Changing a nanobody against glutathione peroxidase

The target is glutathione peroxidase from Agaricomycetes, possibly a single domain of it: MTRADIKERVDKIIEENKVAVFSKSYCPYCMKAKKLLQNNYSDVQTTVLELDTENDGAQIQDYLQEKSGQRTVPNIFIGQKHIGGSSDLADLENEGKLKALMA

The binder starts as this nanobody, numbered sequentially along its chain: QVQLQESGGGLEQPGGSLRLSCATSGVISSFSAVGWYRQAPGKQRELVATFYSDGSTYYADFVEGRFTISRDNAKNTVYLQMNGLRPEDTAVYYCHAVRGRLESGNETNYWGQGTQVTVSS

This is the structural model for those sequences.
């Protein structure tokens, strides 16, 4: 895929889903983030893209770093806003702020 | 350069067993994760099981207790014992290893060539 195709794909995932998680299947922090969302927000429209299984996974990570400043996984967007990683998601949940972002 | 070599695939009947092996050219304990993915025709490659450097393991939900990952550090080999095989387990199985911190975005991934597992219907 071209760089323009990567941008279009990533931006569309972020725009069209309340929650977008860019993930790697083997990563325990990604598993933790996905489990939190599944357990507490299973009714929210969520898309997970597993970068380790994508042919262009590294190029997607490069674009995510350009877009958000974060290359690490999980890389989480809610309502098109960059949330961060697993600890950022957990902090928002523990502070009682995450539910409002899902509305 | 790390090299991964799978073996042990083949044809089996439903309910049967196979043991997959992955020989690594590096010290197996130096990997952050070593495990198995599979890819069925027309489907995306998916994680089956992983053995982490801290000794913990992960299994995908579809494993349903039928497969067991293990390793032999002295032989630099990781195994997947596959029991209770089903036709839907038919796929190419790939050995996979990761070097570096798993969340960093700079970790290195290594893949084997794959071994075919076919479970007849």
């Amino acid at each position: 895929m071209t760089r323009a195709d990567i941008k279009e794909r990533v931006d569309k995932i972020i725009e069209e889903n309340k929650v977008a998680v860019f993930s790697k299947s083997y990563c325990p922090y990604c598993m933790k983030a996905k489990k939190l969302l599944q357990n507490n927000y299973s009714d929210v429209q969520t898309t997970v893209l597993e970068l380790d299984t994508e042919n262009d996974g590294a190029q997607i990570q490069d674009y995510l770093q350009e877009k958000s400043g974060q290359r690490t996984v999980p890389n989480i967007f809610i309502g098109q806003k960059h949330i961060g990683g697993s600890s950022d998601l957990a902090d928002l949940e523990n502070e009682g702020k995450l539910k409002a972002l899902m509305a | 350069q790390v090299q991964l070599q799978e073996s042990g695939g083949g044809l089996e009947q439903p309910g049967g067993s196979l043991r997959l092996s992955c020989a690594t050219s590096g010290v197996i304990s130096s990997f952050s994760a070593v495990g198995w993915y599979r890819q069925a025709p027309g489907k995306q490659r998916e994680l089956v099981a992983t053995f982490y450097s801290d000794g913990s393991t992960y299994y995908a939900d579809f494993v349903e207790g039928r497969f067991t990952i293990s390793r032999d550090n002295a032989k630099n080999t990781v195994y997947l014992q596959m029991n209770g095989l089903r036709p839907e387990d038919t796929a190419v199985y790939y050995c996979h290893a990761v070097r570096g911190r798993l969340e960093s975005g700079n970790e290195t991934n290594y893949w084997g060539q794959g071994t075919q597992v076919t479970v007849s219907s």

All structures and effects on binding here are computed estimates, and none has been tested by experiment.

Is the L102I variant, changed in the binder's CDR3 loop, worse at binding than the starting design? Yes, it is predicted to be far worse. L102 rests against target Y26 and P28, whereas the isoleucine variant cannot be placed reliably on the target. Isoleucine branches closer to the backbone, which may disturb the loop in this setting. The starting sequence remains the working design.

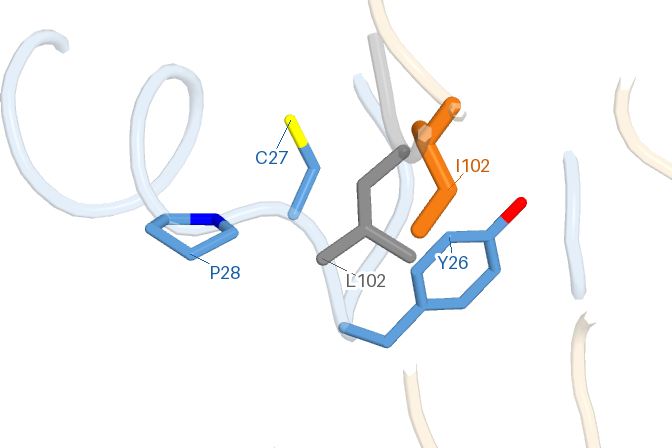
L102I is overlaid on the earlier pose, with the old side chain gray, the new one orange and target Y26, C27 and P28 blue. Only one of the repeated predictions is pictured each time, with dashes for its possible hydrogen bonds; only those that persist from model to model count as bonds in the text.

With D54S in CDR2, is binding tightened or loosened? Tightened, according to the prediction. Neither aspartate nor serine keeps a steady contact with the target, and binder E103 loses its backbone hydrogen bond to target V73. Removing a negative charge may help indirectly, but the contacts do not explain the gain. D54S joins the working design.

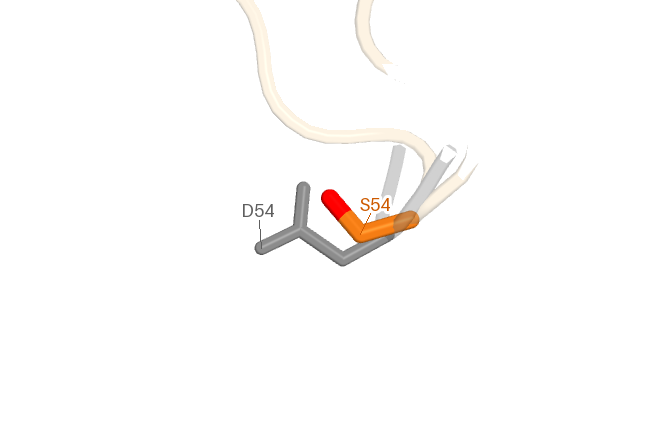
D54S is shown with no target residue near enough to draw.

Should we expect Y52R in CDR2 to boost binding? No, expect a steep decline. Y52 hydrogen-bonds to the backbone of target Y26 and lies against P28. Arginine touches target P28 and M31, and binder R45 gains contact with target T53, but the hydrogen bond disappears. A flexible, charged chain is probably a poor substitute for a ring on this nonpolar patch, and Y52 stays.

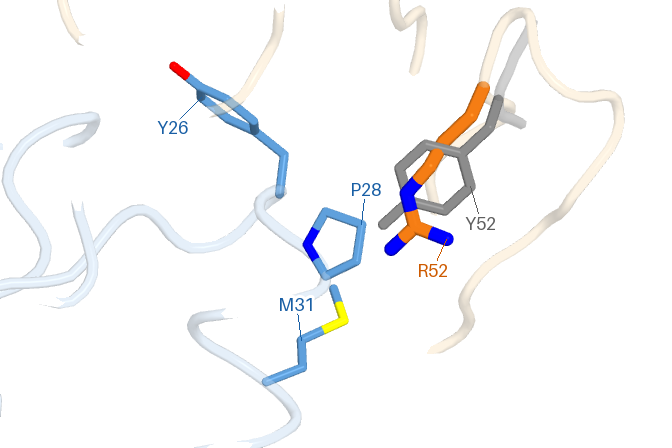
Y52R is shown with target Y26, P28 and M31.

Does the Y52Q variant bind less well than the working design? Yes, its modelled binding is weaker. Glutamine preserves both the hydrogen bond to target Y26 and the contact with P28, so the contacts alone give no reason. Perhaps tyrosine's flat, rigid ring covers the proline better than a slender amide can. The change is dropped.

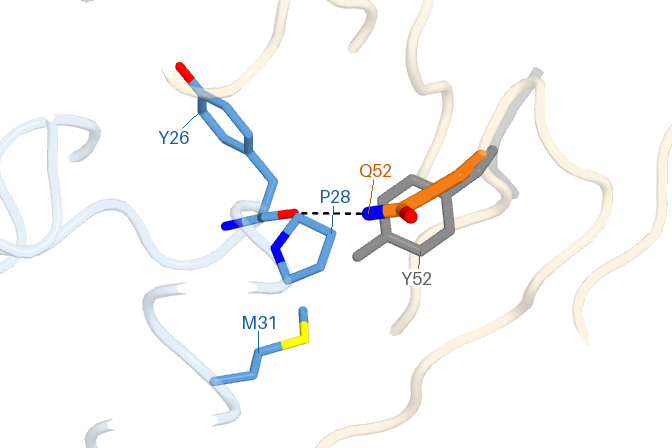
Y52Q appears beside target Y26, P28 and M31.

With S54 now in the binder, does L102I tighten or loosen binding? It is predicted to tighten it. In the working design, leucine touches only target Y26, while isoleucine reaches both Y26 and C27, suggesting a closer nonpolar fit. The same change fares very badly without D54S, so its effect appears to depend on the rest of the binder. L102I is carried forward.

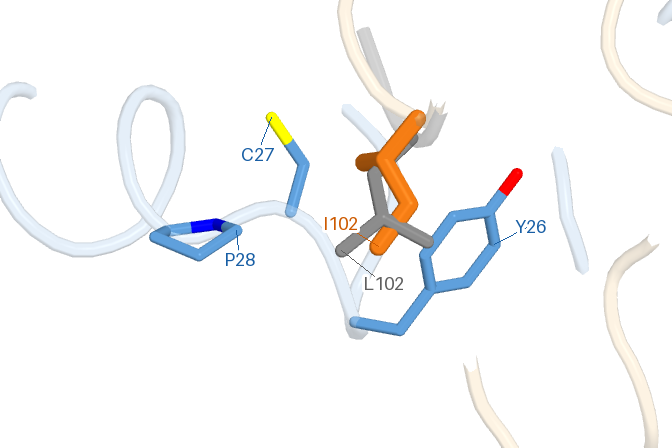
L102I is shown with target Y26, C27 and P28.

Is H96V in CDR3 likely to boost binding? No, a decline is expected. The histidine ring sits against target Y26, and valine makes no lasting contact, presumably because it is too short. Binder L47 picks up a contact with that tyrosine, apparently without making up the loss. H96 stays.

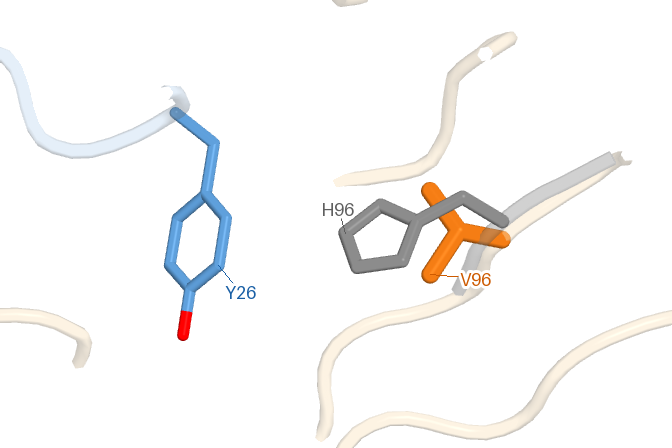
H96V appears next to target Y26.

Is the V98Y variant, also changed in CDR3, a poorer binder than the working design? Yes, much poorer in the prediction. V98 lies against target Y26, and with tyrosine in its place no dependable bound arrangement emerges. The large ring may not fit the space that valine fills. The working design keeps V98.

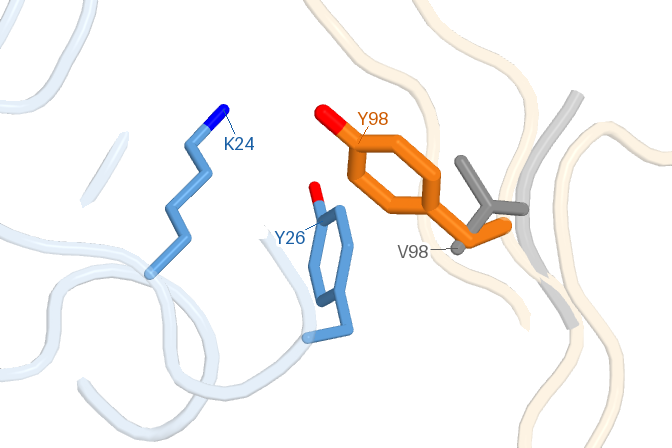
V98Y is overlaid on the earlier pose beside target K24 and Y26.

With Y58F in CDR2, does binding become tighter or looser? Neither, as modelled. Both rings rest on target M31, which suggests that the aromatic surface meeting the methionine matters more than the hydroxyl. With no clear gain, Y58 is retained.

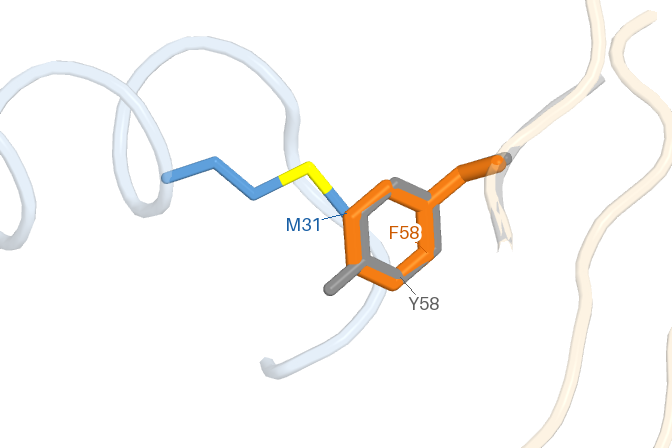
Y58F is shown with target M31.

Should we expect stronger binding from V98I? No, expect it to be much weaker. Isoleucine touches target Y26 as valine does, but binder Y37, in the framework, loses contact with target T53. One extra carbon may be enough to shift the binder, which would fit the idea that both isoleucine and tyrosine overfill this position. V98 stays.

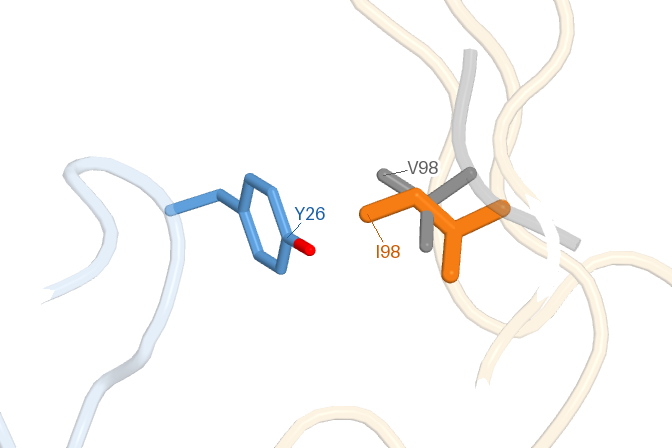
V98I appears beside target Y26.

Does G105W in CDR3 make binding worse than in the working design? Yes, the computed loss is large. The glycine backbone hydrogen-bonds to target Q61 and R71. Tryptophan keeps the bond to R71 and leans on that residue, but gives up the bond to Q61, while binder E107 stops packing against target Y26. The bulk probably pushes the loop out of place, and the change is set aside.

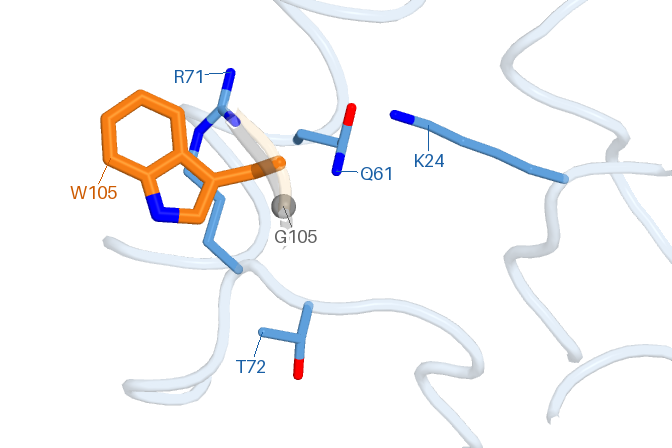
G105W is shown among target K24, Q61, R71 and T72.

With H96I, is the hold on the target tightened or loosened? Seemingly neither, since predicted binding is about the same. Isoleucine maintains histidine's contact with target Y26, which the shorter valine loses. Reaching the ring therefore seems more important here than being aromatic or polar. The working design keeps H96.

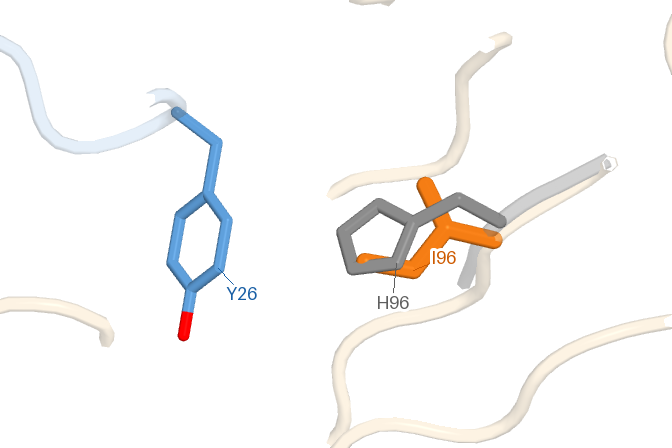
H96I is shown with target Y26.

Can we expect a boost from G105Y? No, a sharp decline is predicted. Tyrosine lies against target R71, but the backbone hydrogen bonds to Q61 and R71 both vanish. Binder N109 also loses its hydrogen bond and packing with target Y26. As with tryptophan, a large ring seems unable to replace the close approach and backbone freedom of glycine, so G105 stays.

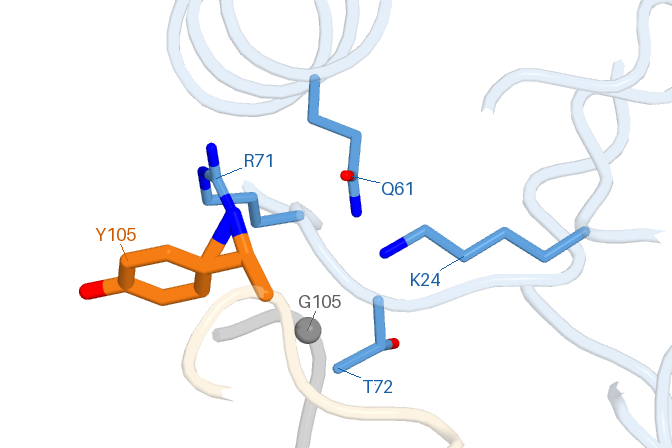
G105Y appears with target K24, Q61, R71 and T72.

Is the I102R variant worse at binding than the working design? Yes, it is modelled as far worse. I102 meets target Y26 and C27, while the arginine variant has no trustworthy placement from which to read contacts. A long, charged side chain plausibly suits this largely nonpolar spot poorly. I102 is retained.

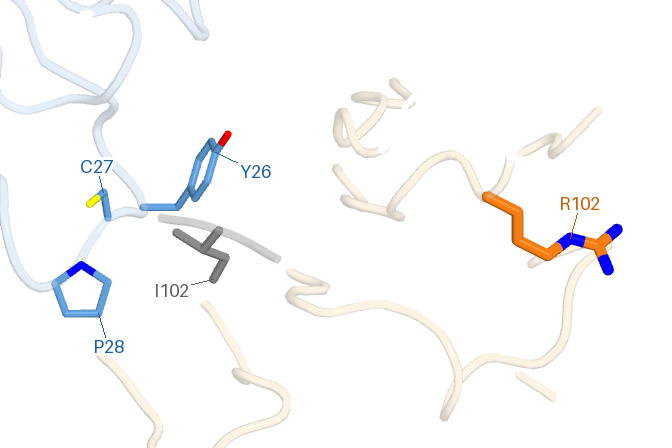
I102R is overlaid on the earlier pose near target Y26, C27 and P28.

Does S32Y in CDR1 tighten binding or loosen it? The prediction is tighter binding. Serine has no consistent contact, whereas tyrosine reaches target Y26, where ring-against-ring packing may account for the gain. There is a trade: binder I102 leaves target Y26 and C27, and binder E103 leaves target Y29. S32Y enters the working design.

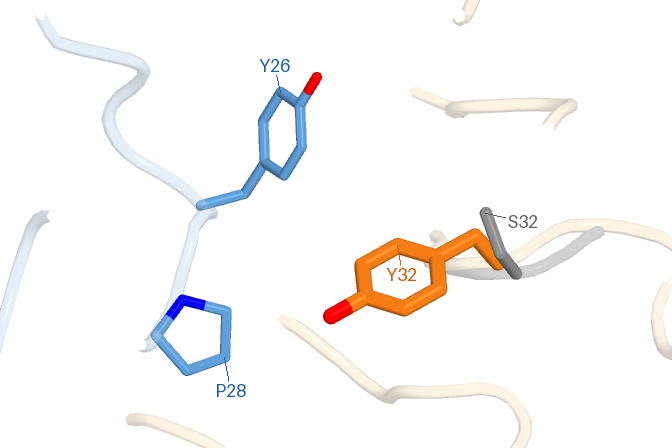
S32Y is shown with target Y26 and P28.

Should we expect N109Y in CDR3 to improve binding? No, expect little change. N109 now only grazes target Y26 and D52. Tyrosine settles against both, and binder E107 regains packing with Y26. However, binder Y32 loses target Y26 and binder Y37 loses its packing with target D52, so the gains and losses may cancel. N109 stays.

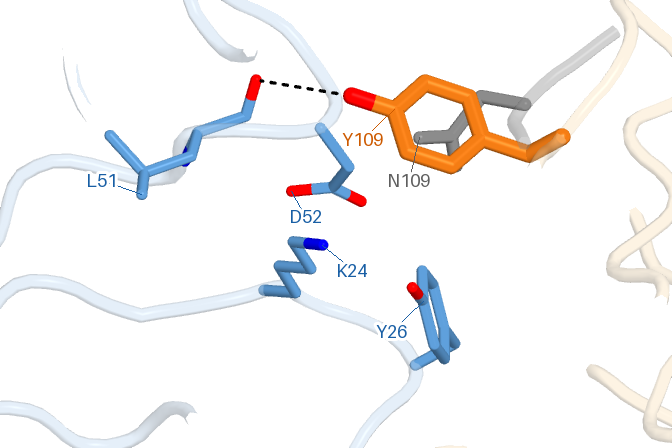
N109Y appears among target K24, Y26, L51 and D52.

With Y32 and I102 now in the binder, is the Y58F variant worse than the working design? No, their predicted binding is comparable. Either ring again contacts target M31, supporting the inference that the hydroxyl adds little. Y58 is kept.

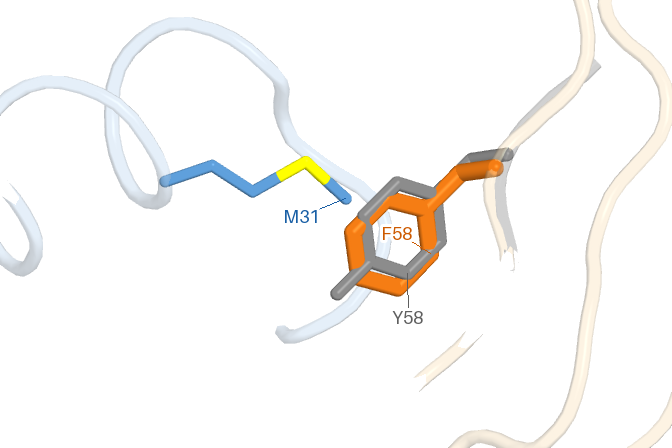
Y58F appears beside target M31.

The best design overall carries S32Y, D54S and L102I. It has a confidently modelled interface and is predicted to bind far better than the starting nanobody: QVQLQESGGGLEQPGGSLRLSCATSGVISSFYAVGWYRQAPGKQRELVATFYSSGSTYYADFVEGRFTISRDNAKNTVYLQMNGLRPEDTAVYYCHAVRGRIESGNETNYWGQGTQVTVSS

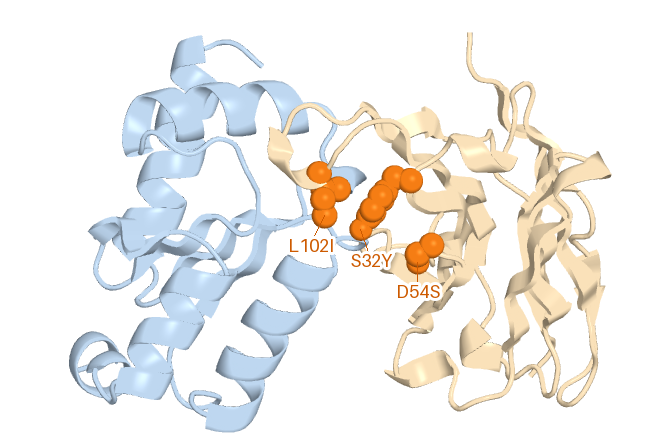
The whole final complex is shown with the target pale blue, the binder pale orange and the side chains that differ from the start as orange spheres.

The predictions favor a binder that surrounds target Y26 with well-fitted side chains: tyrosine at 32, histidine or isoleucine at 96, and a compact valine at 98. They prefer tyrosine at binder position 52, bonding to the backbone of target Y26 and covering P28, and accept tyrosine or phenylalanine at 58 against target M31. Serine is favored at 54 despite having no steady contact. In its presence, so is isoleucine at 102, which ends up against target Y29.

Polar contacts border this patch in the final model. The backbone of binder G105 bonds to target Q61 and R71, and binder N106 also bonds to R71. Binder E107 forms a salt bridge with target K24 and a hydrogen bond with Y26. The binder's framework residues Y37, R45 and L47 together cover target S25, D52 and T53, although they, like N106 and E107, are never varied.

The predictions argue against arginine at binder positions 52 or 102, glutamine at 52, a side chain too short to reach the target from 96, added bulk at 98, and large rings in place of glycine at 105.